User: The target is a type 1 periplasmic binding fold superfamily protein from Saprospirales.

Target sequence: MQSLNVNLLRFFFLFLTAGALLWTGCEKDDDEGPDNEEELITTVRLTFTDGAGNSSVFNFSDTDGIGGNPPVAEDIILAPNTAYVLSMEFLDESNPNDVADITEEIKAEATEHLVCFDFAPPISAITRIDQDGDGKPLGLESDCTTGDAGSGALTVSLKHQPDKANANPCSTGETDVEATFEVIVQ

Starting binder: NDLREQYGEEGFAKLPEAEQRYLDAHNRFMRLVREREATGDDSEEVKDAIEEAFAEKDDALRQFVEENPEEFAYNFAYNGTLEEYLNN

Folding the sequences together gives this model.
């Protein structure tokens, strides 16, 4: 009569050990998702300053991350045939009560970063001014010129670990953020 | 936000002289713009200083490009090749 209980106890003990292995396996499913939330760049801010010192600010914002709402980009409005200084800011505004200035991290790790520009008329040229500690370009401050009135696109991207010795360093490394704006020169 | 700080003193001194002039002129321009924003000084003297600093920046850039075409082409080469740039 009690030998059935001994077999049941052995079976129960095996289940307990198997159950522990299953729980350990379930902890593998508890994989810590990417911790990109603390490294997210939700905001790309462009400031255009003309030769009289007048500044215009335009934002790209993508705050909801994965699978959410589309990003919002303000239209860039500039004067024709005008020279500007283009200044870049990169922010994490995912917590509006604790905005992180990613621009300061980029400056501290300048050799690991490159700002890249893909533009068409009416933007006529963008030239990076700033460099990293190795004398390679960075792109947080650039000269930007406009041509005749019209409209076109500007795409700004931040590259991580680019090969800056490459003839086309913007084709290298990983893209941390990419922001596309409509540019209207009028 | 002095661009000299990113290079360090020794790193900056290794740059071509025209590039040093250009970066210093850029720093002066941006400093004057920020100072006007902070003080609200819209005087003709401040306006003239800002415009003069921008003109000096532009002149220094022309000198830098003329004297250092390869370094200039590197700064522009993010979308093309040096040959494409020089033939523009």
């Amino acid at each position: 009569m009690q030998s059935l209980n001994v077999n049941l106890l052995r079976f129960f003990f095996l289940f307990l050990t198997a159950g522990a292995l299953l729980w350990t396996g379930c902890e593998k499913d508890d994989d810590e998702g990417p911790d990109n939330e603390e490294e997210l760049i939700t905001t790309v801010r462009l400031t255009f300053t003309d030769g009289a010192g007048n500044s215009s600010v335009f934002n790209f914002s993508d705050t909801d991350g994965i699978g959410g709402n589309p990003p919002v980009a303000e239209d860039i409005i500039l004067a024709p045939n005008t020279a500007y200084v283009l200044s870049m800011e990169f922010l994490d505004e995912s917590n509006p009560n604790d905005v992180a200035d990613i621009t300061e991290e980029i400056k501290a790790e300048a050799t690991e970063h490159l700002v890249c520009f893909d533009f068409a008329p009416p933007i006529s040229a963008i030239t990076r001014i700033d460099q990293d500690g190795d004398g390679k370009p960075l792109g947080l401050e650039s000269d930007c010129t406009t041509g005749d009135a019209g409209s076109g696109a500007l795409t700004v991207s931040l590259k991580h670990q680019p090969d800056k010795a490459n003839a086309n360093p913007c084709s290298t490394g990983e893209t941390d953020v990419e922001a596309t704006f409509e540019v209207i020169v009028q | 936000n002095d661009l000299r700080e990113q290079y360090g003193e020794e790193g900056f001194a290794k740059l071509p002289e025209a590039e040093q002039r250009y970066l210093d002129a850029h720093n002066r321009f941006m400093r004057l713009v920020r100072e006007r924003e902070a003080t609200g000084d819209d005087s003709e003297e401040v306006k003239d200083a800002i415009e003069e600093a921008f003109a000096e920046k532009d002149d220094a850039l022309r000198q830098f490009v003329e004297e250092n075409p390869e370094e200039f082409a590197y700064n522009f080469a993010y979308n093309g090749t040096l040959e494409e740039y020089l033939n523009n």

All structures and binding outcomes here are computational estimates, not measurements.

With the starting binder as the template, is R36V a predicted gain, loss or no change?

Reply: No change is predicted. Binder R36, in helix 3, hydrogen-bonds to the backbone of target A52 and G53, while valine makes no lasting contact. Those bonds seem dispensable, and the template keeps R36.

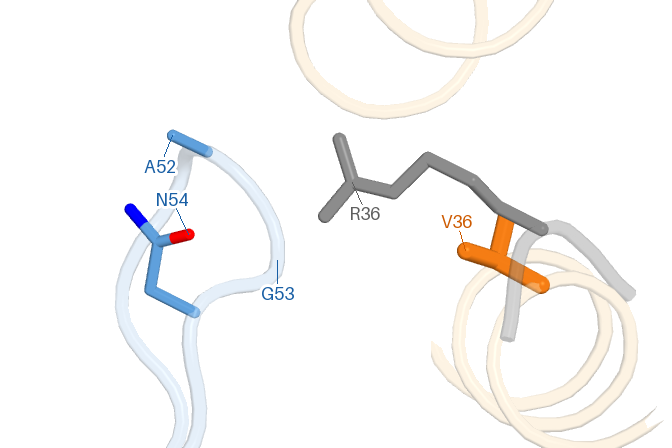
R36V near target A52, G53 and N54, with the old side chain gray, the new one orange and target residues blue. Here and below, any dashes link polar atoms that lie close in one sampled model; only those that persist from model to model count as bonds in the text.

User: Which way does the predicted affinity move with Y7W?

Reply: Upward, and this mutant becomes the template. In helix 1, binder Y7 hydrogen-bonds to target Q131. In a shifted pose, tryptophan instead bonds to the backbone of target G133 and lies against G133 and G135. Glycines leave the backbone exposed, which plausibly suits a broad, flat ring.

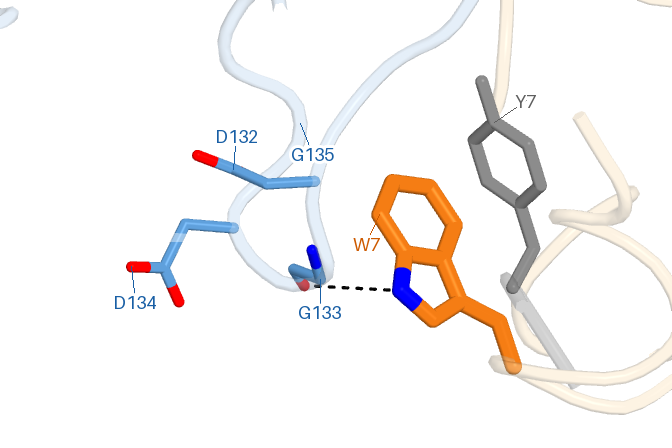
Y7W beside target D132 through G135, with the old binder laid onto the new pose.

User: After F54Y/N79D, is the binder expected to bind more or less avidly?

Reply: Apparently neither, so the template stands. In helix 4, tyrosine keeps binder F54's contact with target G51 but not A83. Binder loop residue 79 goes from grazing target F117, F119, I126 and R128 to resting against F119.

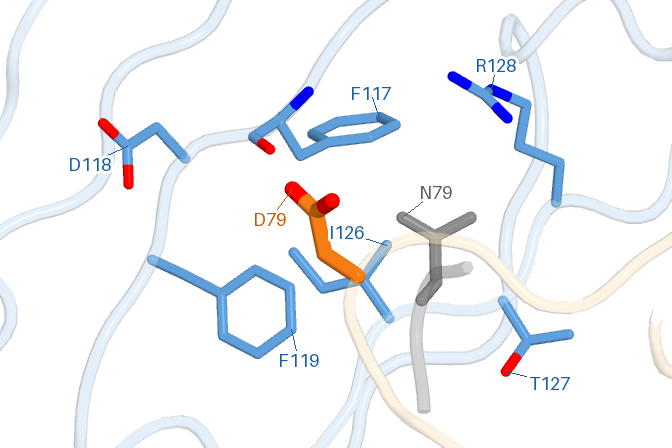
N79D with target F117, D118, F119, I126 and R128.

User: Is binding lost with F54V?

Reply: Yes, predicted binding declines sharply, and F54 stays. Valine touches target G51 but not A83, and binder F29 loses its own contact with G51. Since the tolerated tyrosine also gives up A83, the likelier cause is the missing aromatic bulk.

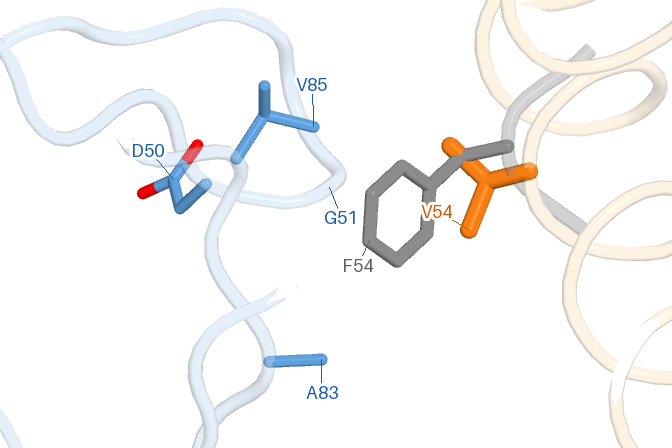
F54V with target D50, G51, A83 and V85.

User: Gain, loss or no change from F76L/N88Q?

Reply: A predicted gain, and both loop edits enter the template. Binder F76 leans on target I129, whereas leucine only brushes I126 through R128. Binder residue 88, previously out of contact, now skims target S124 and A125. Binder N75 also gains a backbone-to-backbone hydrogen bond with target R128. The smaller leucine may let the chain settle along that strand, but neither edit is tested alone.

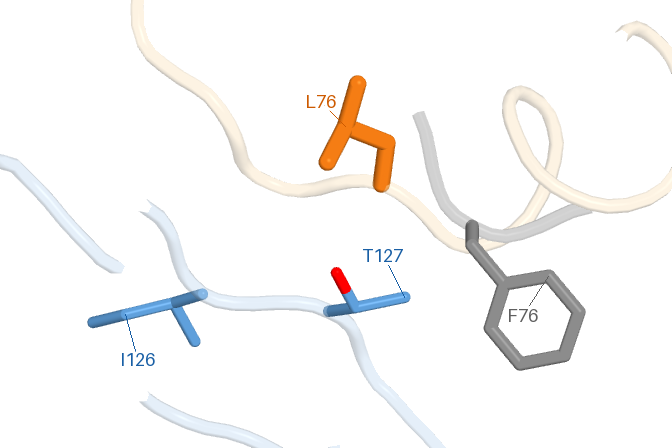
F76L near target I126 and T127, with the old binder laid onto the new pose.

User: In which direction does affinity move with R34Q/Y74F?

Reply: Nowhere; the computed affinity stays put, as does the template. In helix 3, glutamine drops binder R34's salt bridge to target E141. In helix 5, binder residue 74 trades a hydrogen bond to target K136 and contact with P137 for contact with target N7. New hydrogen bonds from binder N79 and Q88 to target D118 and S124 may compensate.

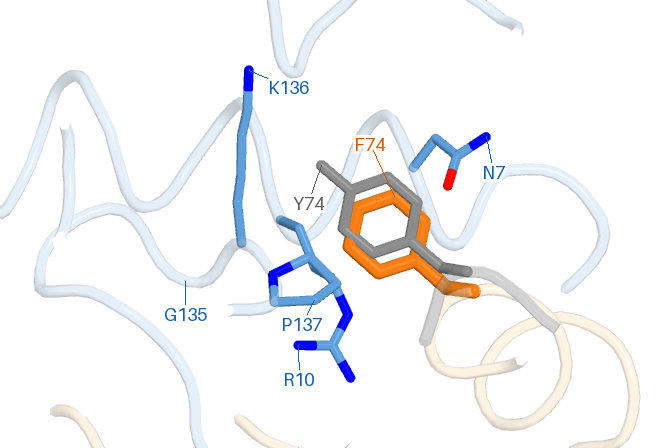
Y74F with target N7, R10, K136 and P137.

User: Does the E5L/E71L mutant bind more or less avidly?

Reply: Less avidly, the prediction suggests, so neither edit is kept. Binder positions 5 and 71, in helices 1 and 5, have no stable target contact before or after. Binder L3 and W7 slip off target Q131 and G135, but the contacts don't clearly explain the decline.

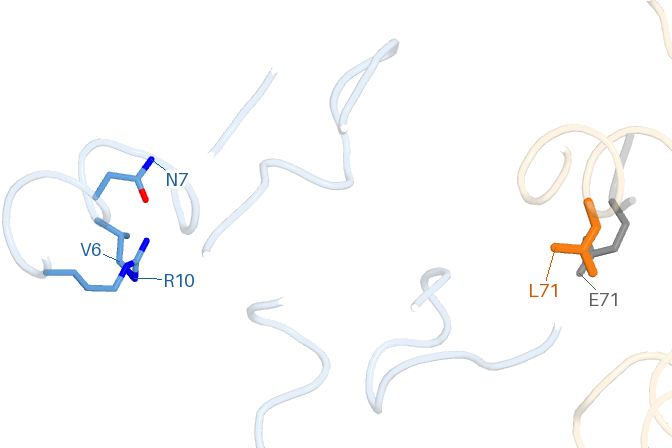
E71L with target V6, N7 and R10.

User: Does F54S cost any binding?

Reply: Yes, modelled binding falls steeply, and the template is retained. Serine hydrogen-bonds to the backbone of target G51 but gives up A83. The salt bridge from binder K57 to target D143 also goes, as does binder N75's backbone bond to target R128. A small polar group appears to be a poor substitute for the ring.

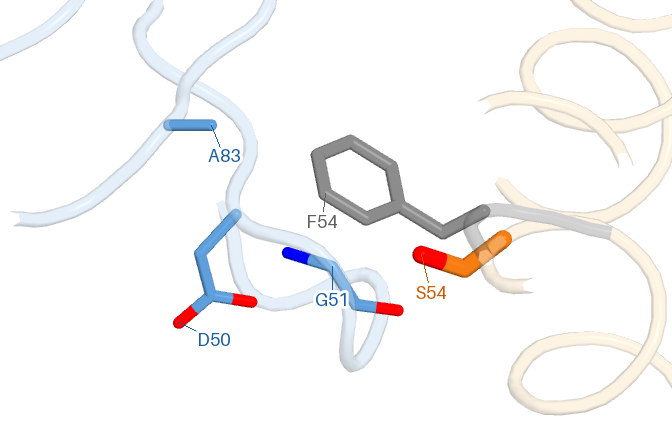
F54S with target D50, G51 and A83.

User: Is G8F/Y78S a gain, a loss or no change?

Reply: No change in predicted binding, so the template holds. Both are binder loop positions, and 8 stays clear of the target either way. At 78, serine still meets target F119 but loses S124, A125 and a backbone bond with I126, and the pose shifts. The binder L3 and W7 contacts lost with E5L/E71L vanish here too, without evident cost.

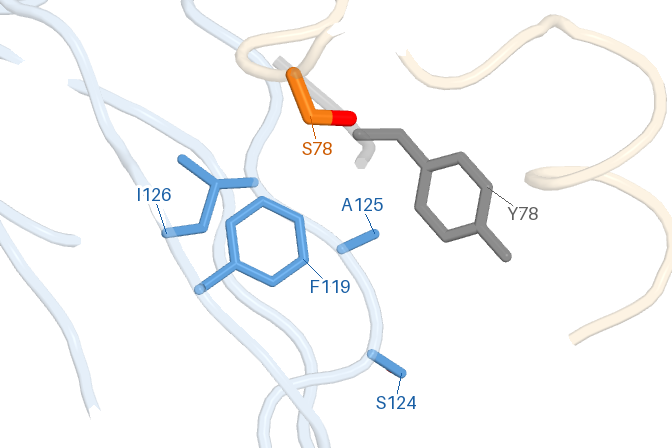
Y78S with target F119, S124, A125 and I126.

User: Where does the affinity go with N68M?

Reply: It is predicted to stay level, and N68 remains. This binder loop position has no settled target partner as asparagine or methionine. Binder Y74 loses its hydrogen bond to target K136, which again looks expendable.

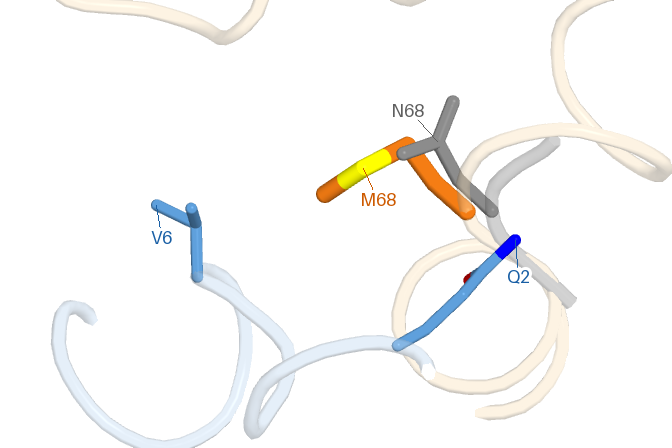
N68M with target Q2 and V6.

User: After E71D, is binding more or less avid?

Reply: Neither, by the prediction, so the template keeps E71. Neither acid engages the target steadily. Elsewhere, binder N1 gains a hydrogen bond to the backbone of target Q131, and binder H26 stops pressing against target E141. Aspartate preserves a charge that E5L/E71L removes, but that double edit cannot show that this charge matters.

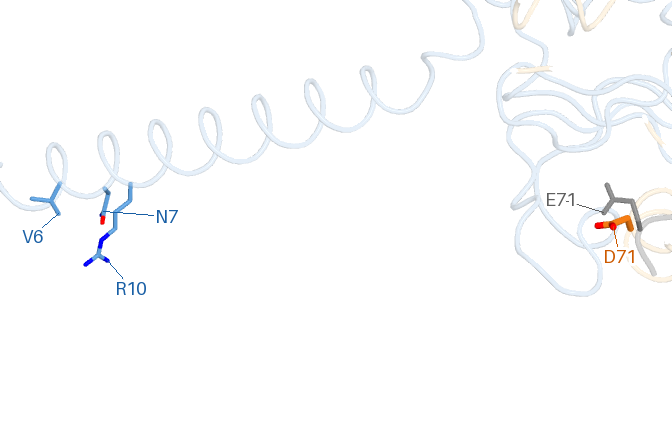
E71D with target V6, N7 and R10.

User: Is binding lost with Y74E/G80M?

Reply: No, it is predicted to improve, and this mutant is the new template. Glutamate gives up binder Y74's hold on target K136 and only grazes P137. In the binder's loop, G80 has no steady contact, while methionine reaches target F119 and A125. Covering that hydrophobic patch is a plausible source of the gain, though the two edits aren't separated.

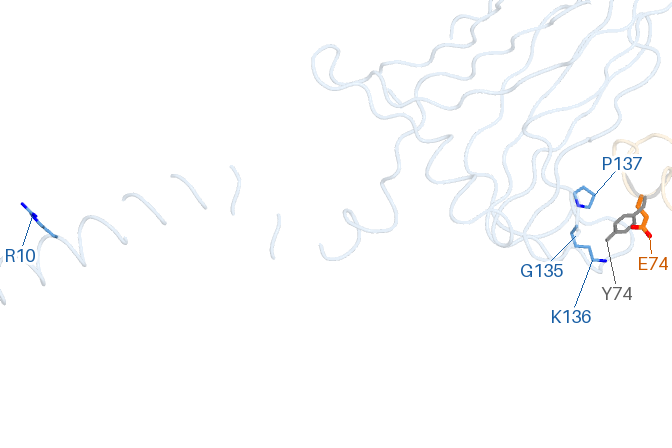
Y74E with target R10, G135, K136 and P137.

User: Gain, loss or no change from Q6L?

Reply: No computed change, and the edit isn't carried forward. In helix 1, binder Q6 lightly touches target Q131 and D132, while leucine sits against D132 and G133. This polar loop probably offers leucine little to bury.

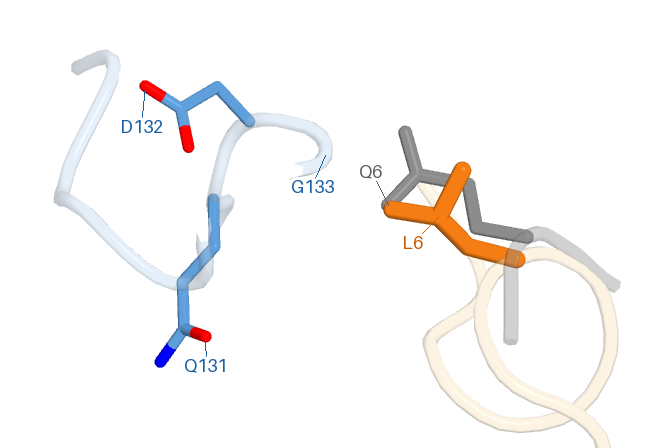
Q6L with target Q131, D132 and G133.

User: Which way does affinity move with Y22R/F72L?

Reply: Downward in the prediction, so the template stands. In helix 3, binder Y22 rests on target I129 and hydrogen-bonds to D143, whereas arginine merely skims R128 and I129. In helix 5, leucine loses binder F72's contact with target T127. Losing either ring, or both, could account for the decline.

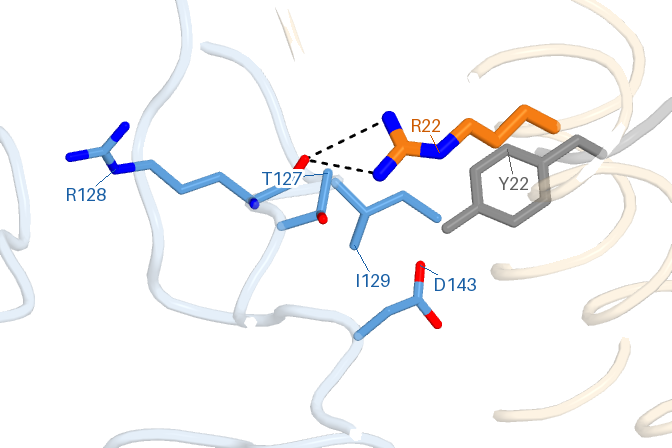
Y22R with target T127, R128, I129 and D143.

User: After K57R/L76F, does the binder hold on more or less avidly?

Reply: Much less avidly, according to the prediction, and both edits are dropped. In helix 4, arginine preserves binder K57's salt bridge to target D143. Binder L76's backbone hydrogen-bonds to target R128, but phenylalanine only brushes that region, and binder N75 and A77 lose their backbone bonds to target R128 and I126. A ring at 76 disrupting this pairing would fit the F76L/N88Q result, although K57R may contribute.

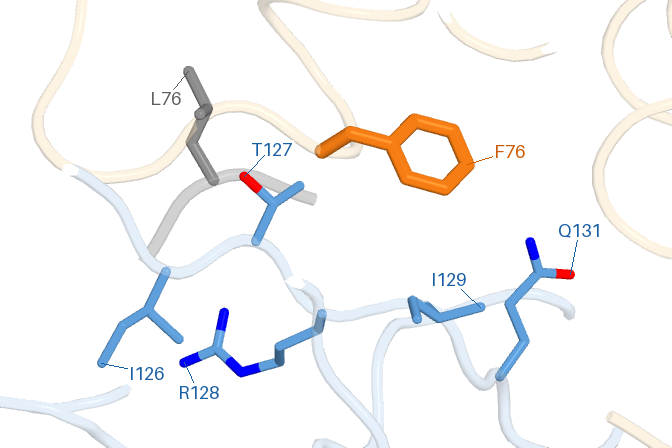
L76F with target I126 through I129 and Q131.

User: Which design ranks highest overall?

Reply: The one carrying Y7W/Y74E/F76L/G80M/N88Q. It is predicted to bind far better than the starting binder, with a confidently modelled interface.

Final sequence: NDLREQWGEEGFAKLPEAEQRYLDAHNRFMRLVREREATGDDSEEVKDAIEEAFAEKDDALRQFVEENPEEFAENLAYNMTLEEYLNQ

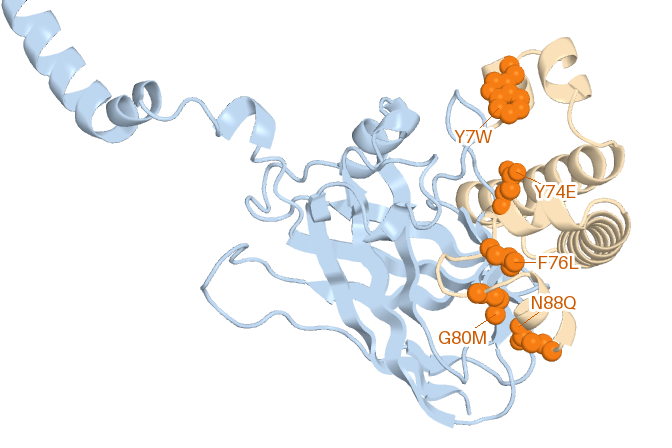
The final complex, with the target pale blue, the binder pale orange and side chains that differ from the start as orange spheres.

User: What does this target want from a binder?

Reply: The clearest predicted preferences are for rings: tryptophan over tyrosine at binder position 7, beside target G133 and G135, and an aromatic at 54, against target G51. Binder H26, F29 and M30 cover target V85, though no mutant tests them. Binder Y22 and K57 offer target D143 a hydroxyl and a positive charge.

The predictions also favor backbone pairing of binder residues 75 to 77 with target I126 to R128, with leucine at 76 and a hydrophobic methionine at 80 over target F119 and A125. That evidence comes from paired edits, which also bring in E74 and Q88. Binder positions 6, 36 and 68 tolerate the replacements tried.

They argue against small side chains at binder position 54 and, less certainly because the edits are paired, against phenylalanine at 76, removing the rings at 22 and 72, and replacing both E5 and E71 with leucine.